The target is the PINc domain of endoribonuclease Nob1 from Pyrococcus abyssi.

Target sequence: LKLVLDSSVFIQGLDIEGYTTPKVVDEVKDRESRILLESLISSGKVKVVEPSKEALRAVKNAALKTGEIEELSEADLEVLALAYELKAEVFSDDYNVQN

Starting minibinder sequence: QVLIFFENPAHGIIAYVARKYIRKLRRGLPVNKRRVRRLIRKGERRYRHHPDLMRRIQRARRAYRASQ

Predicted starting complex, target first:
């Protein structure tokens, strides 16, 4: 099971194995989140992968057709594109809110 | 919660945007109310046969109603 991690994972301090994208790495600014992210990358637990241009195009086109493109940051588009490309799941922090 | 990226990328986009709205609404952050209502309406109309996606849309609806 492949997981793509968005910035919310690192901002919440979650130690989860998976993939992330360069734009997500750029979005993580606060010191504690940055320290965690860099540790996970250096240990190999998190792999930074750039989605293909084809996957980005497909996701951008779909976002335009749904009318949701304006709600998605460049990092969001990368996360969705990588998940599409890898047939992976995107990890969501919503489960913590449900409890 | 894990989001499954559907074979149709539009489903993944809708699920992801619904999650962003829920997070913003629960934190009291600004949202474009017209776009939230449009997502909910489109979701209920077009995706009612997709149980996981429908559940996420309904959670967004509940968060939106609670914020009004």
């Amino acid at each position: 099971l492949k997981l793509v991690l968005d910035s919310s994972v690192f901002i919440q301090g979650l130690d989860i194995e998976g993939y992330t994208t360069p734009k997500v790495v750029d979005e993580v600014k606060d010191r504690e989140s940055r320290i965690l992210l860099e540790s996970l990358i250096s240990s190999g637990k998190v792999k930074v992968v750039e989605p293909s241009k084809e996957a980005l195009r497909a996701v951008k086109n779909a976002a335009l057709k749904t009318g949701e493109i304006e709600e998605l940051s460049e990092a969001d588009l990368e996360v969705l594109a990588l998940a599409y490309e890898l047939k992976a799941e995107v990890f969501s922090d919503d489960y913590n809110v449900q409890n | 919660q894990v989001l499954i990226f559907f074979e149709n990328p539009a489903h993944g986009i809708i699920a992801y945007v619904a999650r962003k709205y829920i997070r913003k609404l629960r934190r009291g952050l600004p949202v474009n109310k017209r776009r939230v209502r449009r997502l909910i309406r489109k979701g209920e109309r077009r995706y009612r046969h997709h149980p996981d996606l429908m559940r996420r849309i309904q959670r967004a609806r509940r968060a939106y109603r609670a914020s009004q």

Nothing here was measured; structures and binding effects alike are computational predictions.

Binder Q1 pairs its backbone with target S92, V2 touches target E89, and R19 forms salt bridges with target D6 and D93. Is Q1S/V2N/R19A predicted to bind more tightly or more loosely than the start?

Result: More tightly, by prediction, and this candidate becomes the working design. N2 takes over the pairing with target S92, S1 only grazes target Y95, and A19 gives up the salt bridges but still touches target D94. The binder's strand may sit better in this shifted register, though no single replacement can be credited.

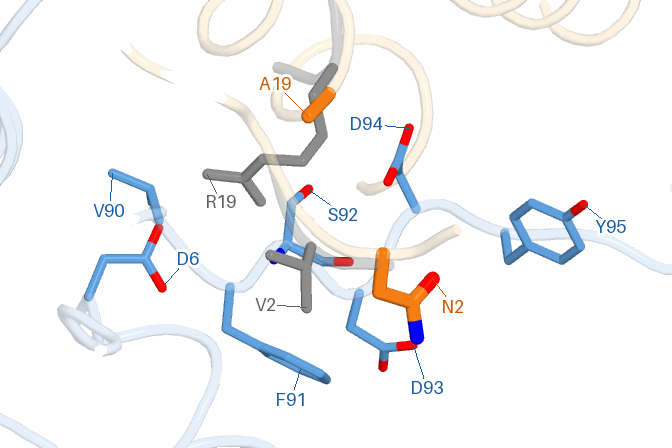
V2N and R19A near target D6, S92, D93 and D94, with old side chains gray, new ones orange and target residues blue. The close-ups each come from a single predicted structure, whose polar contacts are dashed; a bond that most other predictions lack is treated as absent in the text.

In the binder's third helix, R56 forms a salt bridge with target D94. Does R56M weaken predicted binding?

Result: No, it looks unaffected, and R56 stays. Methionine rests against target Y95 instead, suggesting that this salt bridge is dispensable.

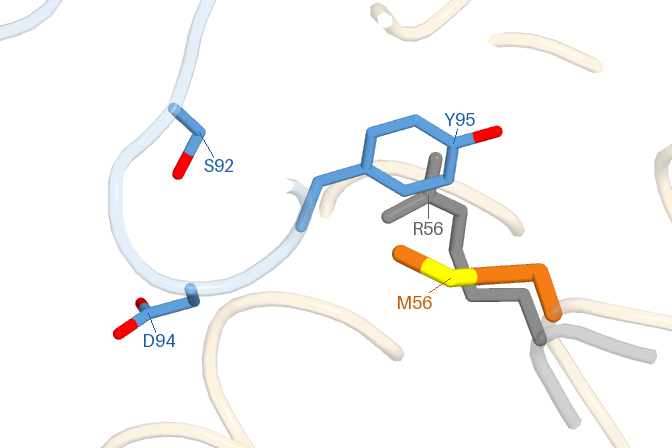
R56M beside target S92, D94 and Y95.

Binder loop residue F6 lies against target L80, A83 and Y84. Might F6R make a weaker binder in the model?

Result: Not weaker, just equivalent as modelled, so it is set aside. Arginine still reaches target A83 and Y84, its hydrocarbon stem perhaps standing in for the ring.

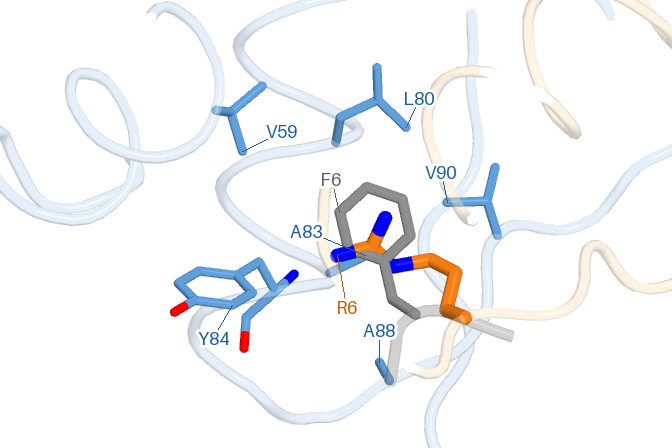
F6R beside target L80, A83 and Y84.

In the binder's first helix, R23 makes a salt bridge with target D6 and a hydrogen bond to target S92. Is R23F expected to make the binder stickier?

Result: No, it is expected to be less sticky, and R23 remains. Phenylalanine touches target S8, Q12 and D93 but can form neither bond, probably a poor exchange on this acidic, polar surface.

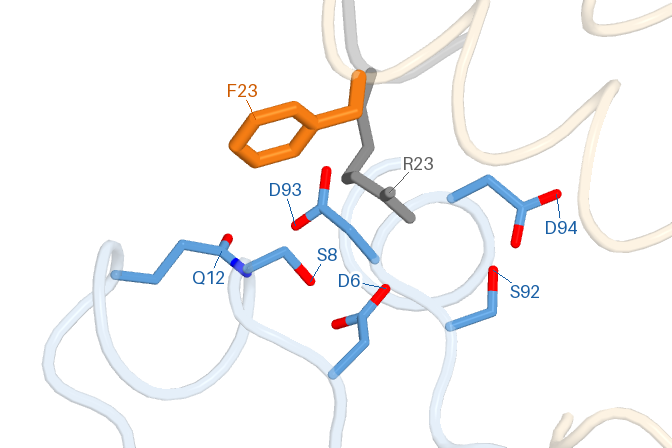
R23F among target D6, S8, Q12, S92 and D93.

One turn along, binder R27 hydrogen-bonds to target Q12. Would R27H count as affinity-maturing in the model?

Result: No, computed affinity stays flat, and the working design stands. Histidine leans on target Y95 instead, so the bond to Q12 appears to matter little.

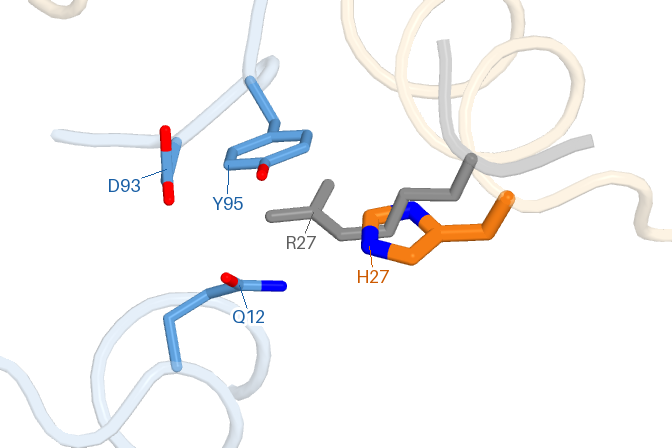
R27H with target Q12, D93 and Y95.

R62, in the binder's third helix, only brushes target N99. How does R62Y fare against the working design?

Result: It is predicted to fare about equally and is not kept. Tyrosine finds no lasting target contact, as might be expected at the fringe of an interface.

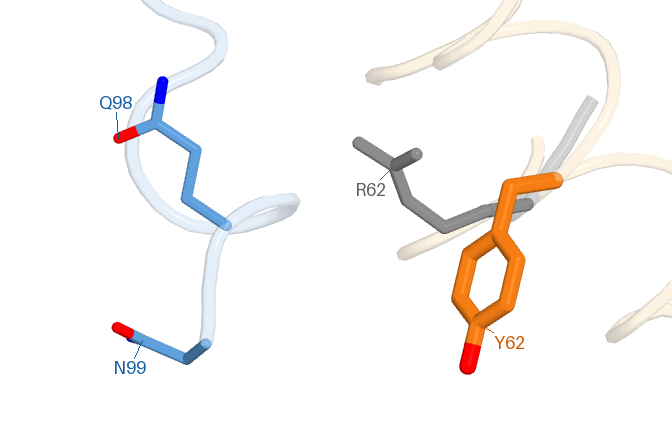
R62Y near target Q98 and N99.

Along the binder's first helix, P9 touches target Y84, Y21 hydrogen-bonds to target E71, and I22 meets target D94. Is P9M/Y21N/I22R predicted to bind more tightly or more loosely?

Result: Far more loosely, by prediction, and all three replacements are dropped. The candidate cannot be placed reliably on the target, so its contacts are unknown. Losing proline at the helix start or shortening residue 21 could matter, but the cause cannot be assigned.

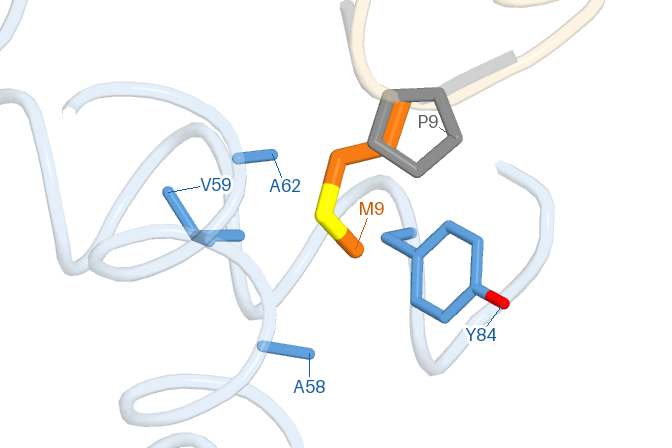
P9M near target V59, A62 and Y84.

Binder F6 covers the hydrophobic patch of target L80, A83 and Y84. Does F6V weaken modelled binding?

Result: No, it strengthens modelled binding, and V6 joins the working design. Valine touches the same residues, so the contacts do not explain the gain. A compact hydrophobic side chain may fit this loop more easily than phenylalanine or arginine.

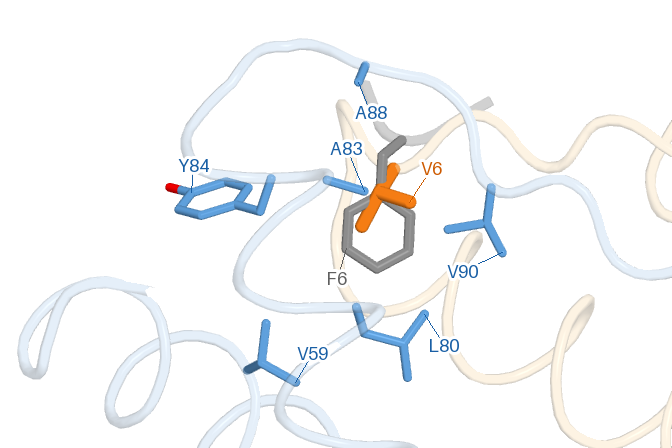
F6V against target L80, A83 and Y84.

In the binder's first helix, V17 sits against target E68, E71 and L72; in its third, R59 forms a salt bridge with target D94. Might V17I/R59A be computed as a weaker binder?

Result: Not weaker, just equivalent by computation, and the pair is not adopted. I17 keeps valine's partners, while A59 trades the salt bridge for contact with target V97. Both effects may be small, or they may cancel.

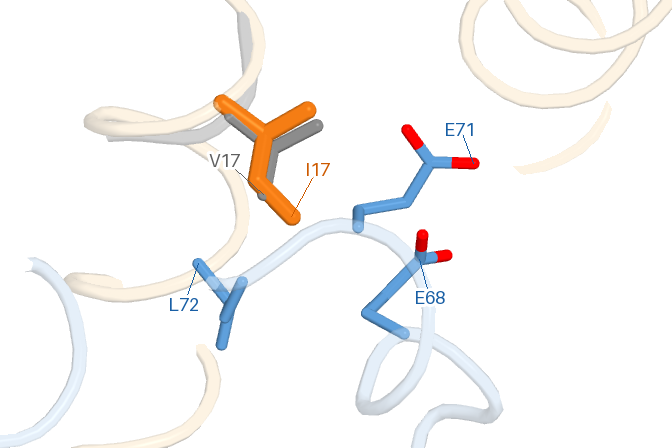
V17I beside target E68, E71 and L72.

Binder S1 makes a backbone hydrogen bond with target Y95, and R59 pairs with target D94. Is S1N/R59G likely to make the modelled binder stickier?

Result: No, predicted binding is unchanged, as is the working design. N1 settles against target F91, and G59 hardly reaches target V97 and Q98. The salt bridge from position 59 again seems expendable.

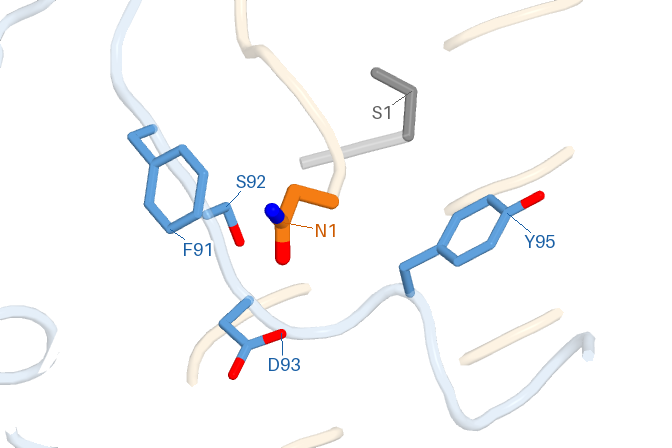
S1N near target F91 and Y95, with the old binder laid onto the new pose.

Binder V17 contacts target E68, E71 and L72, and L39, in the binder's second helix, also touches E68. Would V17I/L39F be considered affinity-maturing in the model?

Result: Yes, predicted affinity rises slightly, and both replacements enter the working design. Each keeps its partners, while binder K42 gains a salt bridge with target E68 and binder R46 a hydrogen bond to the backbone of target T66. The larger side chains may fill this region better, though neither is tested alone.

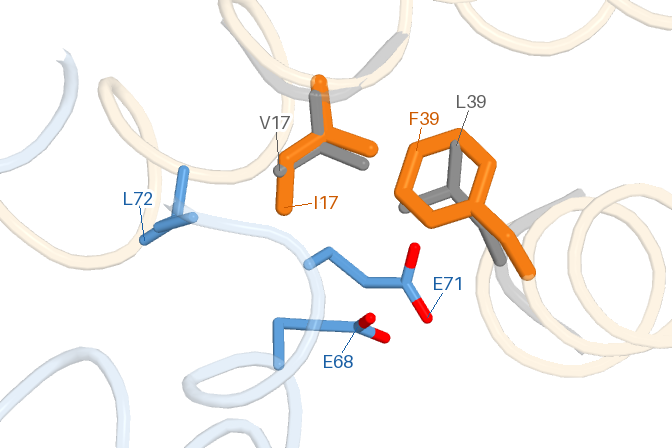
V17I/L39F around target E68, E71 and L72.

In the binder's strand, I4 pairs backbone to backbone with target V90. How does I4Y fare?

Result: It fares far worse in the prediction, so I4 stays. The pairing survives, but binder N2, L3 and V6 lose contact with target F91, E89 and L80, respectively. A bulky ring in place of a strand-favoring, branched side chain plausibly disturbs the neighboring fit.

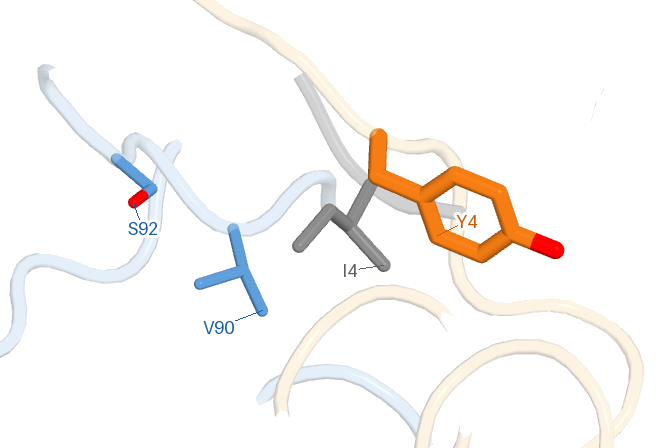
I4Y alongside target V90 and S92.

I13, in the binder's first helix, nestles against target A62, A63 and L72. Is I13V expected to bind more tightly or more loosely?

Result: Neither; it is expected to bind about as well, and I13 is retained. Valine still reaches target A63 and L72, apparently enough hydrophobic contact here.

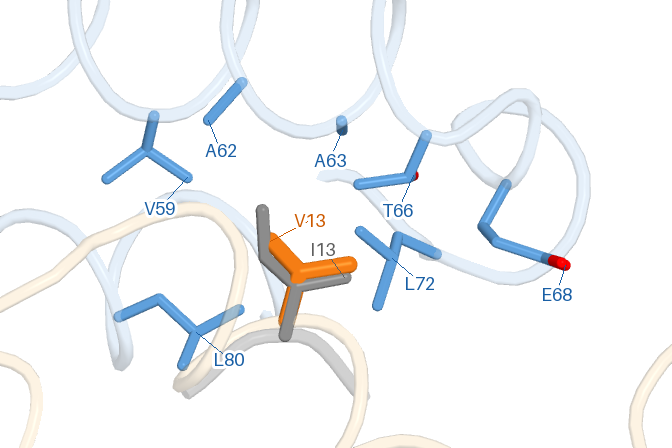
I13V among target A62, A63 and L72.

Just past the binder's strand, F5 rests on target E89. Does F5S weaken computed binding?

Result: No, computed binding strengthens slightly, and S5 is carried forward. Serine scarcely meets target E89, so no new contact accounts for this. A small polar residue may simply suit a loop beside a carboxylate better than a large hydrophobic ring does.

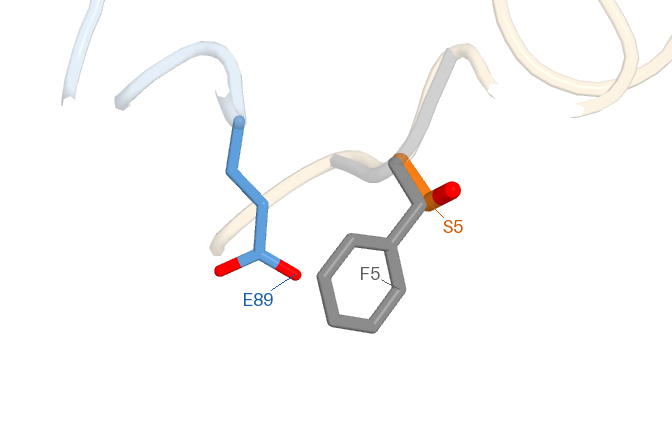
F5S next to target E89.

Binder I17 fits against target E68, E71 and L72. Might I17F make a weaker binder in the model?

Result: Yes, a weaker binder is predicted, and I17 stays. The ring has the same partners, but binder I13 loses contact with target L72 and binder Y21 loses its hydrogen bond to target E71. The site seems to accommodate valine or isoleucine, whereas phenylalanine may displace its neighbors.

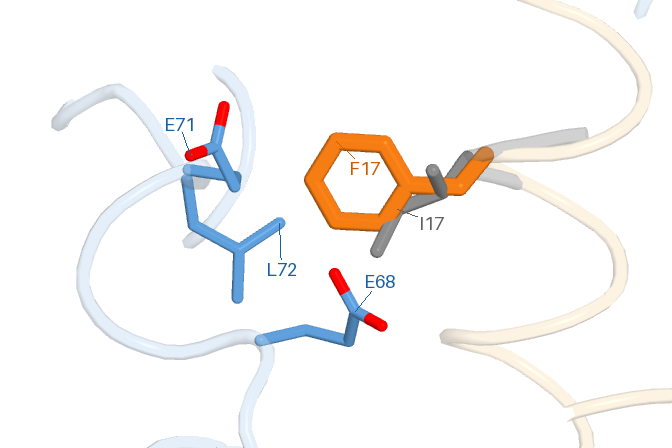
I17F against target E68, E71 and L72.

Binder A19 now only skims target S92 and D94. Is A19S expected to make the binder stickier?

Result: No, expected binding is unchanged, and alanine remains. Serine hydrogen-bonds to both target residues, but such bonds may merely replace those that the same groups would make with water.

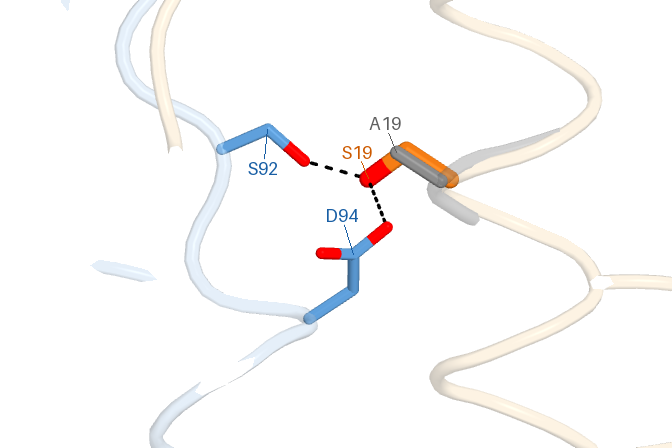
A19S beside target S92 and D94.

Binder A19 lies near target S92 and D94, second-helix V36 has no stable target contact, and R59 pairs with target D94. Would A19S/V36L/R59G mature the predicted affinity?

Result: No, it stays flat, and the candidate is set aside. S19 again forms its hydrogen bonds, while L36 and G59 hold no steady contact. This agrees with the apparent tolerance of positions 19 and 59, although offsetting effects are possible.

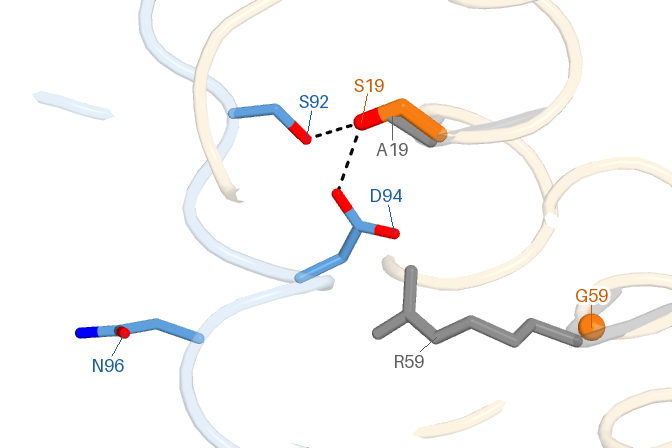
A19S and R59G near target S92, D94 and N96.

In the binder's second helix, R35 forms salt bridges with target E70 and E71, while binder loop residue Y47 grazes target T66. How does R35H/Y47H compare with the working design?

Result: It fares about equally in the model and is not adopted. H35 hydrogen-bonds to target E71, perhaps compensating for the lost salt bridges, and H47 makes no persistent contact.

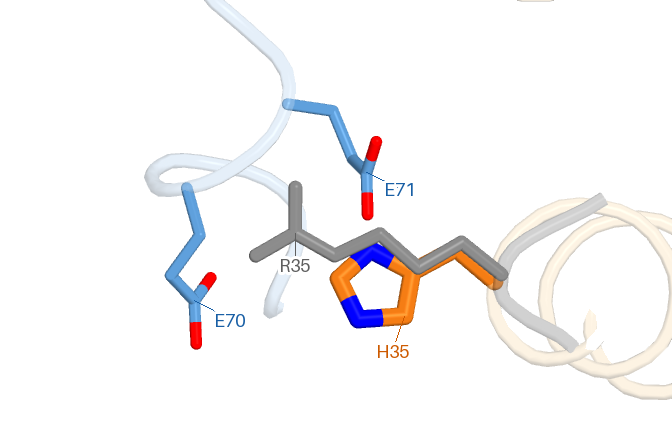
R35H facing target E70 and E71.

Binder N2 pairs with the backbone of target S92, A10 brushes target A62 and T66, and K42 bonds to target E68 and the T66 backbone. Is N2R/A10F/K42Y predicted to bind more tightly or more loosely?

Result: Neither; predicted binding is about the same, and the working design stands. R2 preserves the pairing and touches target F91 and Y95, F10 lies across target A62, K65 and T66, and Y42 loses its hold on the target. Gains and losses may balance.

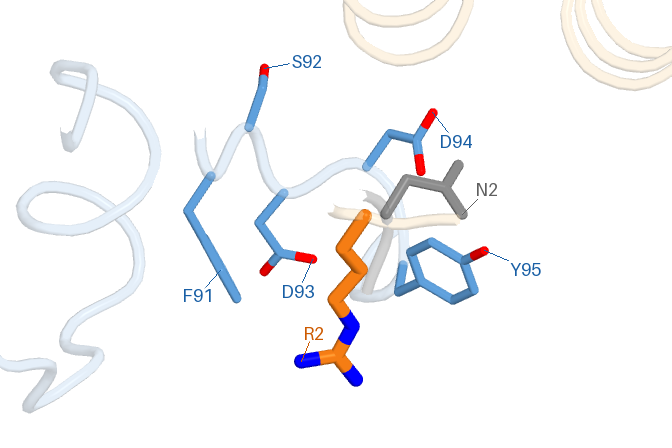
N2R beside target F91, S92 and Y95.

The best design of the series carries Q1S/V2N/F5S/F6V/V17I/R19A/L39F. It is predicted to bind far better than the start, with a confidently modelled interface.

Final sequence: SNLISVENPAHGIIAYIAAKYIRKLRRGLPVNKRRVRRFIRKGERRYRHHPDLMRRIQRARRAYRASQ

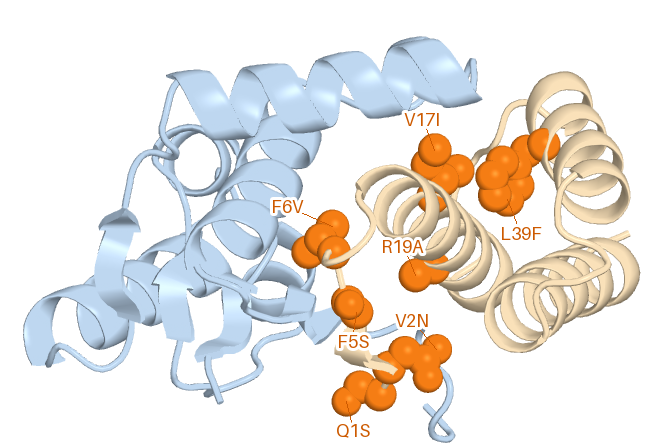
The whole final complex, with the target pale blue, the binder pale orange and side chains that differ from the start as orange spheres.

The predictions favor a binder that pairs a short strand with the target's, joining positions 2 and 4 to the backbones of target S92 and V90. They favor compact, branched hydrophobic side chains: isoleucine at 4, valine at 6 against target A83 and Y84, and isoleucine or valine at 13 and 17 near target L72. Serine at 5 helps slightly, as does F39 together with I17.

On the target's acidic surface, the favored design keeps arginine at 23 beside a small residue at 19. Binder Y16 bonds to target D6 and D76, and binder K20 to D76, though neither position was varied. Replacements at binder positions 27, 35, 56, 59 and 62, some made only in combination, change little.

The predictions disfavor tyrosine at 4, phenylalanine at 17 or 23, and the combination P9M/Y21N/I22R. Against this target, they tend to reward a well-fitting side chain over added bulk or an extra hydrogen bond.